The target is an acyl carrier protein from Nocardia cyriacigeorgica, and the binder is a nanobody of 122 residues. All structures here are computed, and each mutation's effect is inferred from them, not measured.

Target sequence: MRVAQSAPVPAHGRLAGVPEAQRGEIVLDMVRAQAAAVLGHDSGEDIRPDQRFDEIGFDSLGGVEFRNRLSKTTGVQLPSTLLFDHPTPAAVAALVLAKLAPP

Starting design: QVQLAESGGGLVQAGGSLRLSCAASGRGFSTYDMGWFRQAPGKERDFVAGISRGGGMTYYADSVKGRFTITRDNYKNTLYLQMDSLKPEDTAVYYCKGPDHDSGGTRLDPVWGQGTLVTVSS

Predicted starting complex, target first:
């Protein structure tokens, strides 16, 4: 089991001062980074926003780990159906961004 | 365009097993995710299990994890749900869900089957 580094920066901290129009890119980069971590990659550069998780090497356990990591990193509660309803990084990022936005 | 027909429901004793089938017609079975949902009388339709279009990822509601197994056969254009260790709480009409996005990712209204009734007696 890999030892976690120091606590990840919460999503709202990384969005401080960022215009709303640009927040989506930051959230997408966070999503891609977490997907890469699950796959054992060094960075999210190879994780395209429209690639399906089931086509880039995730299995069911990887999907659970990804949801748990992303929920912890963003502070957002994510549903058990996350990757079924939102099968690409772009779709997940849209959900996370919506949950971080004020009403 | 896509039509779904569930079968395999019935009456079973608690602890028993059933296997549901969902036959799909129309084009492109291997190109869309599928799932099973269920609806008890007076309740909302709840997620049961899902499977990716290539079959590499499966998803389960916590209430069925370890008891139910979703599979698909892209040769037969058929989705399956194996239900083991059935409980009275599993009593519901079970629905097969097909595409809710086209190949470009555009949302569509979901395609549903007509449902198959599963009754689990104590």
């Amino acid at each position: 089991m890999r030892v976690a580094q120091s606590a990840p920066v919460p999503a709202h901290g990384r969005l401080a001062g960022v215009p709303e129009a640009q927040r989506g890119e930051i959230v997408l980069d966070m999503v891609r980074a977490q997907a890469a971590a699950v796959l054992g990659h060094d960075s999210g550069e190879d994780i395209r926003p429209d690639q399906r998780f089931d086509e880039i090497g995730f299995d069911s356990l990887g999907g659970v780990e990804f949801r748990n990591r992303l929920s912890k990193t963003t502070g957002v509660q994510l549903p058990s159906t996350l990757l079924f309803d939102h099968p690409t990084p772009a779709a997940v990022a849209a959900l996370v961004l919506a949950k971080l936005a004020p009403p | 365009q896509v039509q779904l027909a569930e079968s395999g429901g019935g009456l079973v004793q608690a602890g028993g097993s059933l296997r549901l089938s969902c036959a799909a017609s129309g084009r492109g079975f291997s190109t869309y995710d599928m799932g099973w949902f269920r609806q008890a009388p007076g309740k909302e339709r709840d997620f049961v299990a899902g499977i990716s279009r290539g079959g590499g990822m499966t998803y389960y509601a916590d209430s069925v994890k370890g008891r139910f197994t979703i599979t698909r056969d892209n040769y037969k254009n058929t989705l399956y749900l194996q239900m083991d260790s059935l409980k009275p709480e599993d009593t519901a009409v079970y629905y097969c869900k097909g595409p809710d996005h086209d190949s470009g990712g555009t949302r569509l209204d979901p395609v549903w089957g007509q449902g198959t009734l599963v009754t689990v007696s104590s």

Numbering runs sequentially along each chain, not by an antibody scheme. Mutations are always in the binder.

The starting design sits mainly on its CDR2 loop. Its M57 lies against target F53, D54, F58 and D59, its T58 hydrogen-bonds to target S60, and its S52 rests on target D54. Binder R53 forms a salt bridge with target E55 while lying against the like-charged target R52, which pairs with D33 of CDR1. Binder Y59 and the framework's F37 and F47 gather around target F84.

Each variant is built on, and compared with, the best design so far, called the incumbent.

Problem. Two CDR2 residues change: G to R at position 56, which grazes target F58, D59 and S60, and Y to W at position 59, which lies against target L83 and F84. Does predicted binding drop?

Solution. No, it climbs sharply, and this variant becomes the incumbent. R56 makes only glancing contacts, W59 keeps the tyrosine's partners, and binder M57 now reaches target L83. The larger indole plausibly covers this hydrophobic patch better, though the mutations are not tested separately.

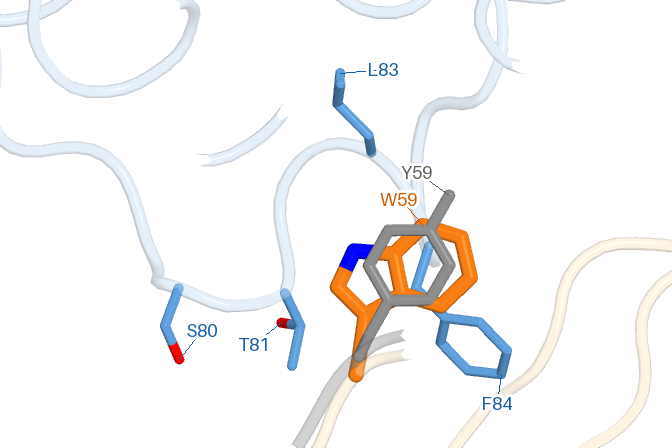
Y to W at position 59 near target L83 and F84, with the old side chain gray, the new one orange and target residues blue. Only one of the repeated predictions is pictured each time, with dashes for its possible hydrogen bonds; a bond that most other predictions lack is treated as absent in the text.

Problem. Take M to V at position 34 in CDR1, which brushes target F84, and W to Y at position 59, which rests on target L83 and F84. Is this predicted to be a weaker binder?

Solution. Yes, much weaker. Both positions keep their partners, and binder K97 even gains a salt bridge to target D85. Losing the broad indole may be costly, but V34 could also disturb the nanobody's core.

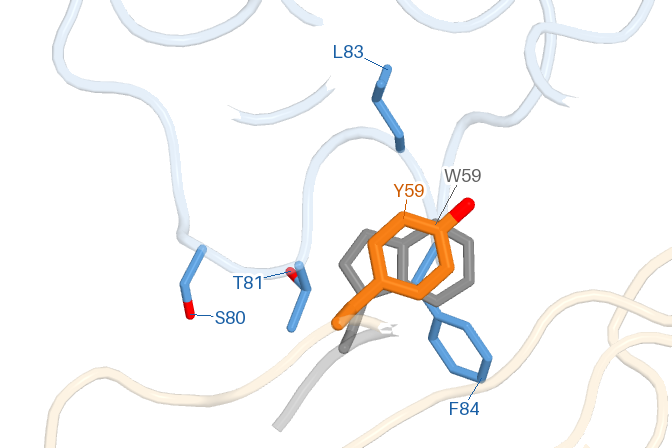
W to Y at position 59, beside target L83 and F84.

Problem. The mutations are G to K at position 35 in CDR1, barely in reach of target F84, and M to L at position 57, which spans target F53, D54, F58, D59 and L83. What happens to predicted binding?

Solution. It likely falls a long way, and no reliable complex emerges. Lysine may crowd the space beside target F84, and branched leucine may fit less well than flexible methionine.

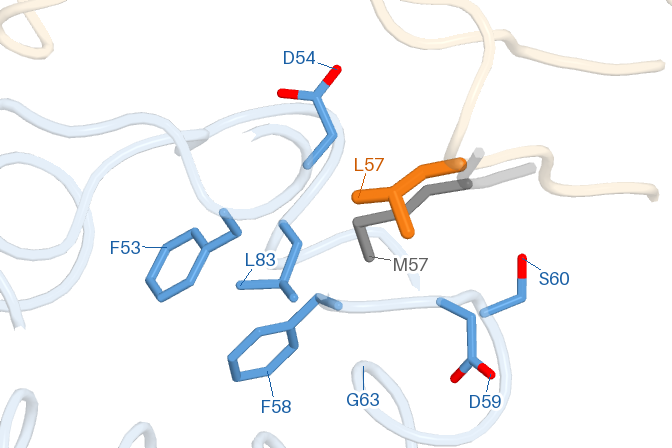
M to L at position 57, among target F53, D54, F58, D59 and L83.

Problem. W to Y at position 59, on target L83 and F84, comes with S to R at position 103, a CDR3 residue with no stable target contact. What does this do to the modelled strength of the complex?

Solution. It weakens it greatly. Y59 touches the same residues and R103 finds no steady partner. A second loss with tyrosine, alongside a different mutation, strengthens the case for tryptophan.

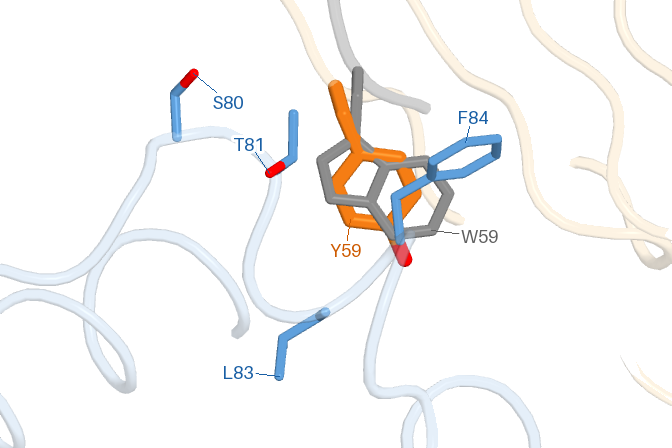
W to Y at position 59, with target S80, T81, L83 and F84.

Problem. In CDR2, change G to L at position 50, which grazes target F84, and S to R at position 52, which hydrogen-bonds to target D54. Is predicted affinity better than the incumbent's?

Solution. No, far poorer, with no dependable placement of the binder. Arginine could in principle pair with target D54, but both new side chains are much larger and probably lack room.

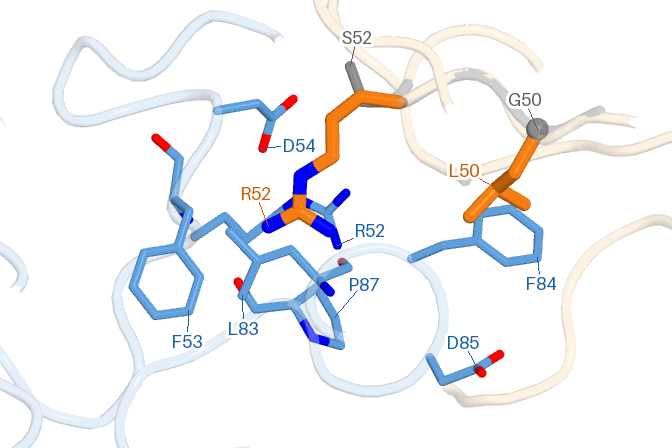
S to R at position 52 and G to L at position 50, laid onto the earlier design's pose near target D54 and F84.

Problem. Judge G to L at position 35, at the edge of target F84, with T to N at position 58, which hydrogen-bonds to target S60. Does computed binding drop?

Solution. Yes, steeply, and the model cannot settle on a pose. Position 35 may be too tight for leucine, or asparagine may fail to reproduce threonine's hydrogen-bond geometry.

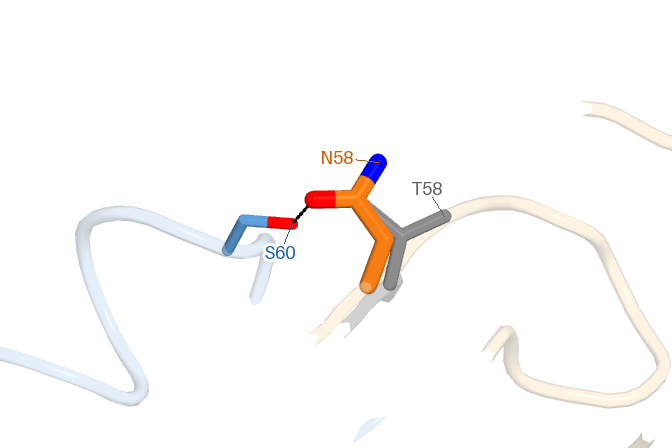
T to N at position 58, next to target S60.

Problem. Combine S to W at position 52, bonded to target D54, with M to L at position 57, which stretches from target F53 to L83. Does this make a weaker binder in the prediction?

Solution. Yes, a far weaker one, without a trustworthy pose. Tryptophan probably overfills the serine's niche, so the cost of leucine itself remains unknown.

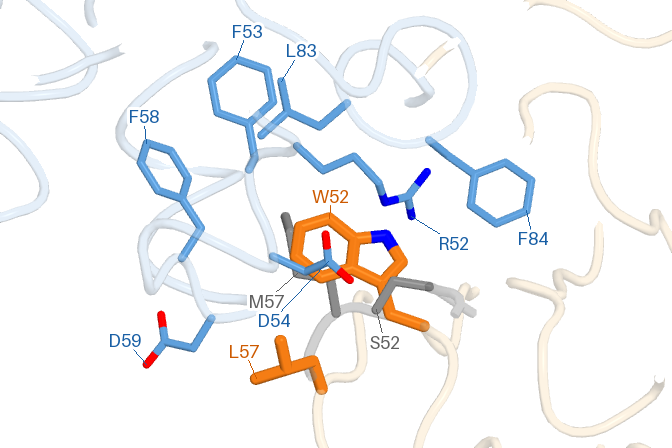
M to L at position 57 and S to W at position 52, near target F53, D54 and L83.

Problem. CDR1 receives D to P at position 33, the salt-bridge partner of target R52, and G to P at position 35, which skims target F84. What is expected to happen to binding?

Solution. It likely goes down a great deal. Both prolines press against target F84, but the salt bridge is gone. Proline also lacks a backbone NH and may distort this strand.

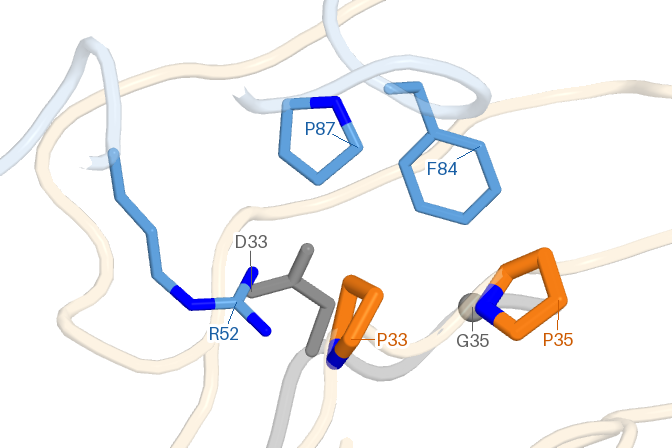
D to P at position 33 and G to P at position 35, with target R52 and F84.

Problem. In CDR2, try I to F at position 51, which hardly touches target F84, and R to K at position 53, which meets target R52 and E55. What does this do to the complex's predicted strength?

Solution. It weakens it. K53 preserves the arginine's contacts and binder G54 gains a backbone hydrogen bond to target D54, but binder M57 loses target F53. The bulkier F51 may shift the loop, though the contacts give no clear explanation.

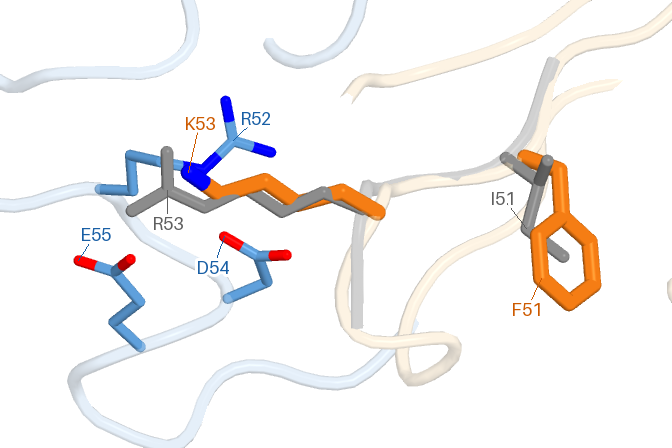
R to K at position 53 and I to F at position 51, with target R52, D54 and E55.

Problem. CDR3 takes P to Q at position 99 and L to K at position 108. Neither old residue touches the target consistently. Is modelled affinity better than the incumbent's?

Solution. Yes, it is better, and both mutations join the incumbent. Neither new residue makes a steady contact, and binder M57 slips off target F53, so the contacts do not explain the gain. Removing proline may free CDR3 to adopt a more suitable shape.

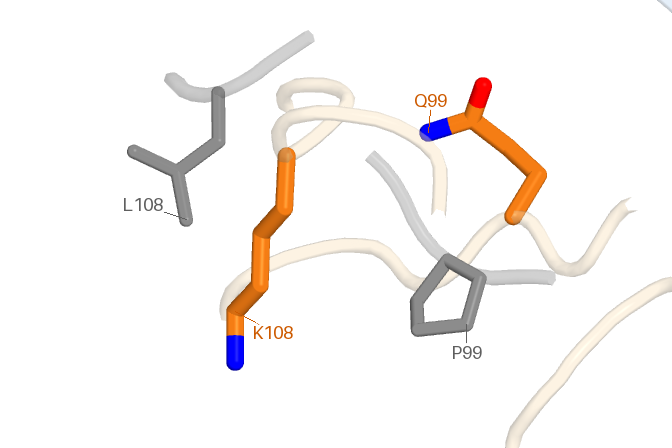
P to Q at position 99 and L to K at position 108, with no target residue near enough to draw.

Problem. Judge G to S at position 50, just touching target F84, with T to Y at position 58, hydrogen-bonded to target S60. Does predicted binding drop?

Solution. Yes, heavily. Y58 keeps the backbone hydrogen bond to target S60 but loses the side-chain one. Binder S50 now contacts target F84 while binder F47 loses it, suggesting that even a small addition here displaces the target's ring.

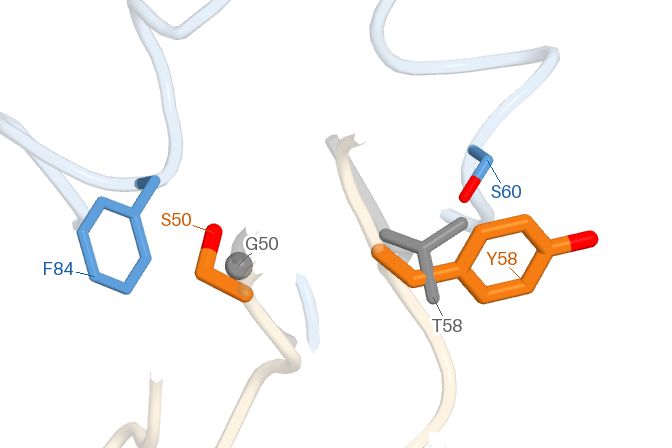
T to Y at position 58 and G to S at position 50, beside target S60 and F84.

Problem. Consider G to P at position 35 and I to L at position 51, both in faint contact with target F84. Is the binder expected to be weaker?

Solution. Yes, much weaker. P35 presses on target F84, while L51 stays marginal. The loss occurs with binder D33 retained, which points toward a need for glycine at 35, although L51 may contribute.

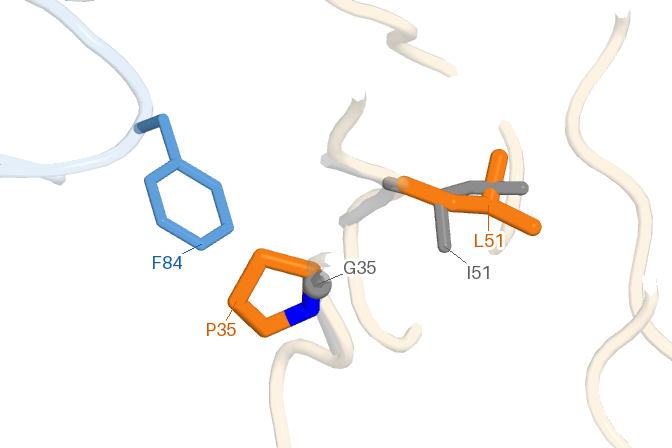
G to P at position 35 and I to L at position 51, near target F84.

Problem. Make S to K at position 52, which rests on target D54, and R to N at position 107 in CDR3, which grazes target D85. What happens to computed binding?

Solution. It likely plunges, and no convincing pose is found. Like arginine and tryptophan, lysine seems too large for position 52, despite a charge that complements target D54.

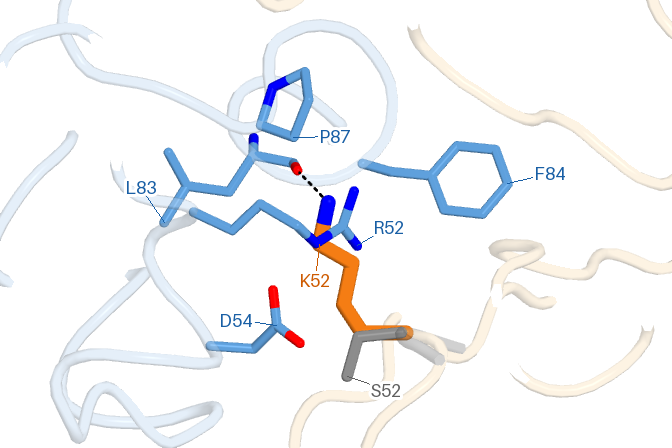
S to K at position 52, with target R52, D54 and L83.

Problem. D to S at position 33, paired with target R52, accompanies W to Y at position 59, now against target T81, L83 and F84. What does this do to the predicted strength of the complex?

Solution. It weakens it severely, leaving the pose uncertain. Serine cannot form the salt bridge and tyrosine offers less hydrophobic surface, so two anchors may be compromised together.

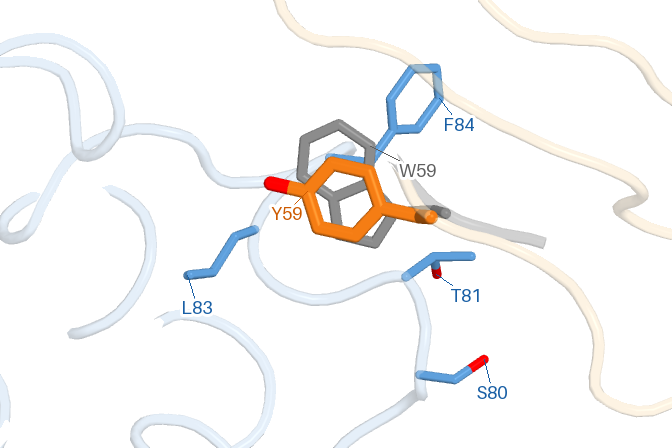
W to Y at position 59, facing target T81, L83 and F84.

Problem. Take G to T at position 50, on the fringe of target F84, and S to Y at position 52, against target D54. Does predicted affinity beat the incumbent's?

Solution. No, it is far poorer. T50 contacts target F84, and Y52 reaches target L83 and P87, hydrogen-bonding to the former's backbone. However, binder F47 and W59 lose target F84, and binder M57 loses target L83. The added bulk appears to push better partners aside.

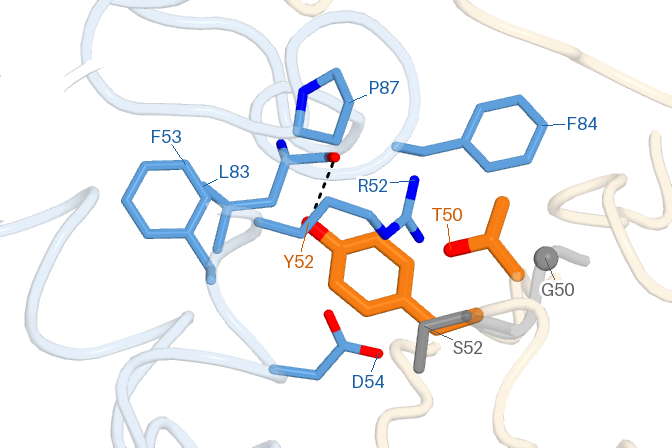
S to Y at position 52 and G to T at position 50, among target D54, L83, F84 and P87.

Problem. Judge T to K at position 31 in CDR1, which has no lasting target contact, with R to L at position 107, which brushes target D85. Does modelled binding drop?

Solution. No, it climbs, and this variant becomes the incumbent. Neither new residue holds a steady contact, and binder R53 loses its salt bridge to target E55. But binder Q99 now lies on target F84 and hydrogen-bonds to its backbone, while binder H101 bonds to the backbone of target D85. A reseated CDR3 is the likely benefit, though either mutation could be responsible.

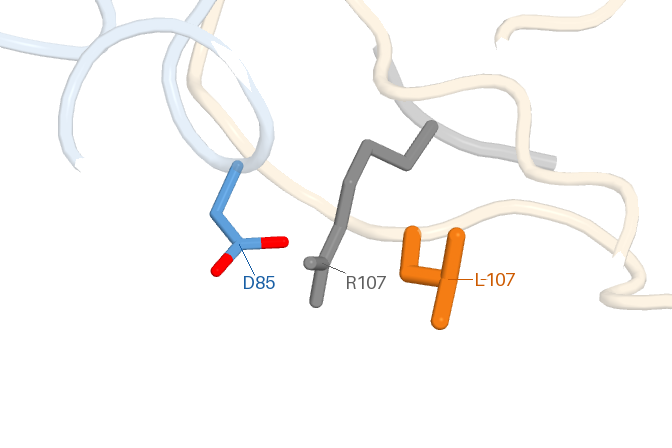
R to L at position 107, near target D85.

Problem. The mutations are G to F at position 50, which skims target F84, and R to G at position 53, which lies along target R52. Is the predicted result a weaker binder?

Solution. Yes, far weaker, with no well-defined complex. Removing the repulsion between the arginines also removes their packing, and phenylalanine probably crowds target F84, as even smaller residues at 50 appear to.

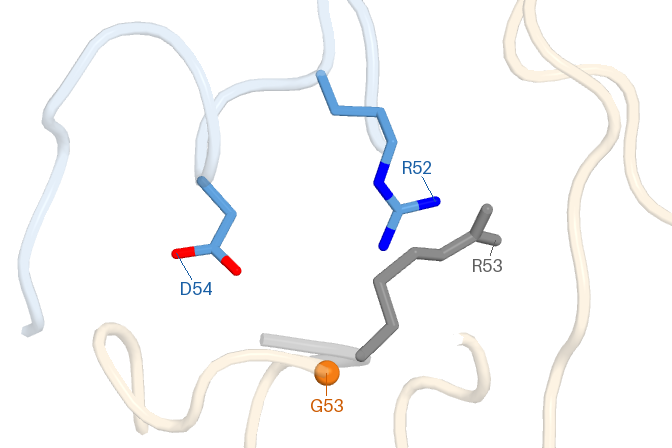
R to G at position 53, with target R52 and D54.

Problem. Pair G to N at position 54 in CDR2, barely touching target D54, with H to I at position 101, which contacts target D85 and P87. What happens to predicted binding?

Solution. It likely stays put, and the incumbent stands. I101 keeps the packing but loses the hydrogen bond to target D85, while N54 gains one to the backbone of target D54. The changes may offset each other, or both may matter little.

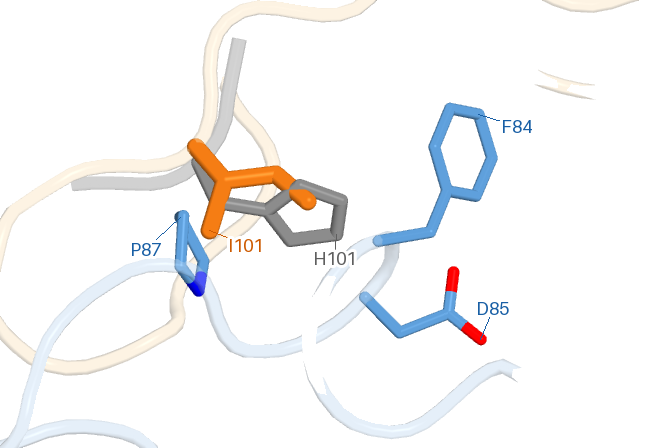
H to I at position 101, beside target D85 and P87.

Problem. Try G to I at position 54, at the margin of target D54, and W to M at position 59, on target L83 and F84. What does this do to the computed strength of the complex?

Solution. It weakens it greatly. I54 remains marginal and M59 still reaches the hydrophobic patch, but binder F47 loses target F84 and binder Q99 loses its hydrogen bond there. Methionine probably cannot replace the broad, rigid indole, though isoleucine may also strain the loop.

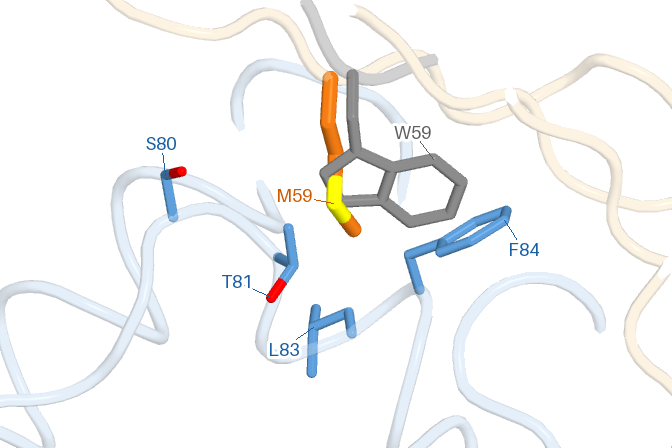
W to M at position 59, with target T81, L83 and F84.

The best design overall is the incumbent carrying T to K at position 31, G to R at 56, Y to W at 59, P to Q at 99, R to L at 107 and L to K at 108. Its interface is modelled with confidence, and it is predicted to bind far better than the start.

Final design: QVQLAESGGGLVQAGGSLRLSCAASGRGFSKYDMGWFRQAPGKERDFVAGISRGGRMTWYADSVKGRFTITRDNYKNTLYLQMDSLKPEDTAVYYCKGQDHDSGGTLKDPVWGQGTLVTVSS

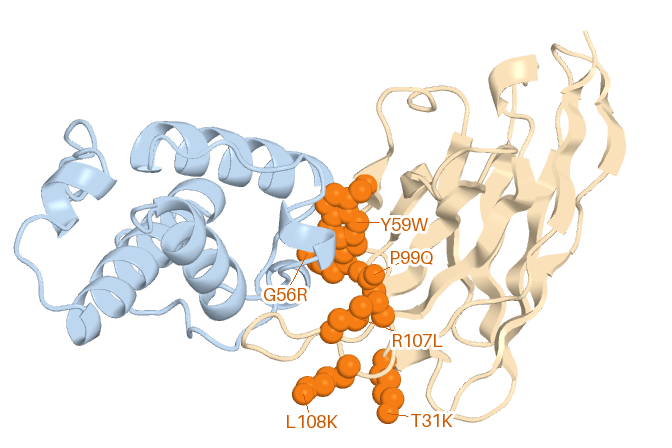
The whole final complex, with the target pale blue, the binder pale orange and side chains that differ from the start as orange spheres.

The predictions favor a binder built around target L83 and F84, with tryptophan at 59, phenylalanine at 47 and glycines at 35 and 50 that appear to leave room for the target's ring. They favor keeping a small residue at 52 against target D54, flexible methionine at 57, threonine at 58 for target S60, and aspartate at 33 for target R52. In CDR3, binder Q99 and H101 hydrogen-bond to the backbone of target F84 and D85, and binder S103 reaches target D50, T88 and A91, although isoleucine at 101 is tolerated alongside asparagine at 54.

Because the mutations come in pairs, each preference is an inference. The predictions argue most consistently against adding bulk at 35, 50 or 52 and against shrinking the tryptophan at 59.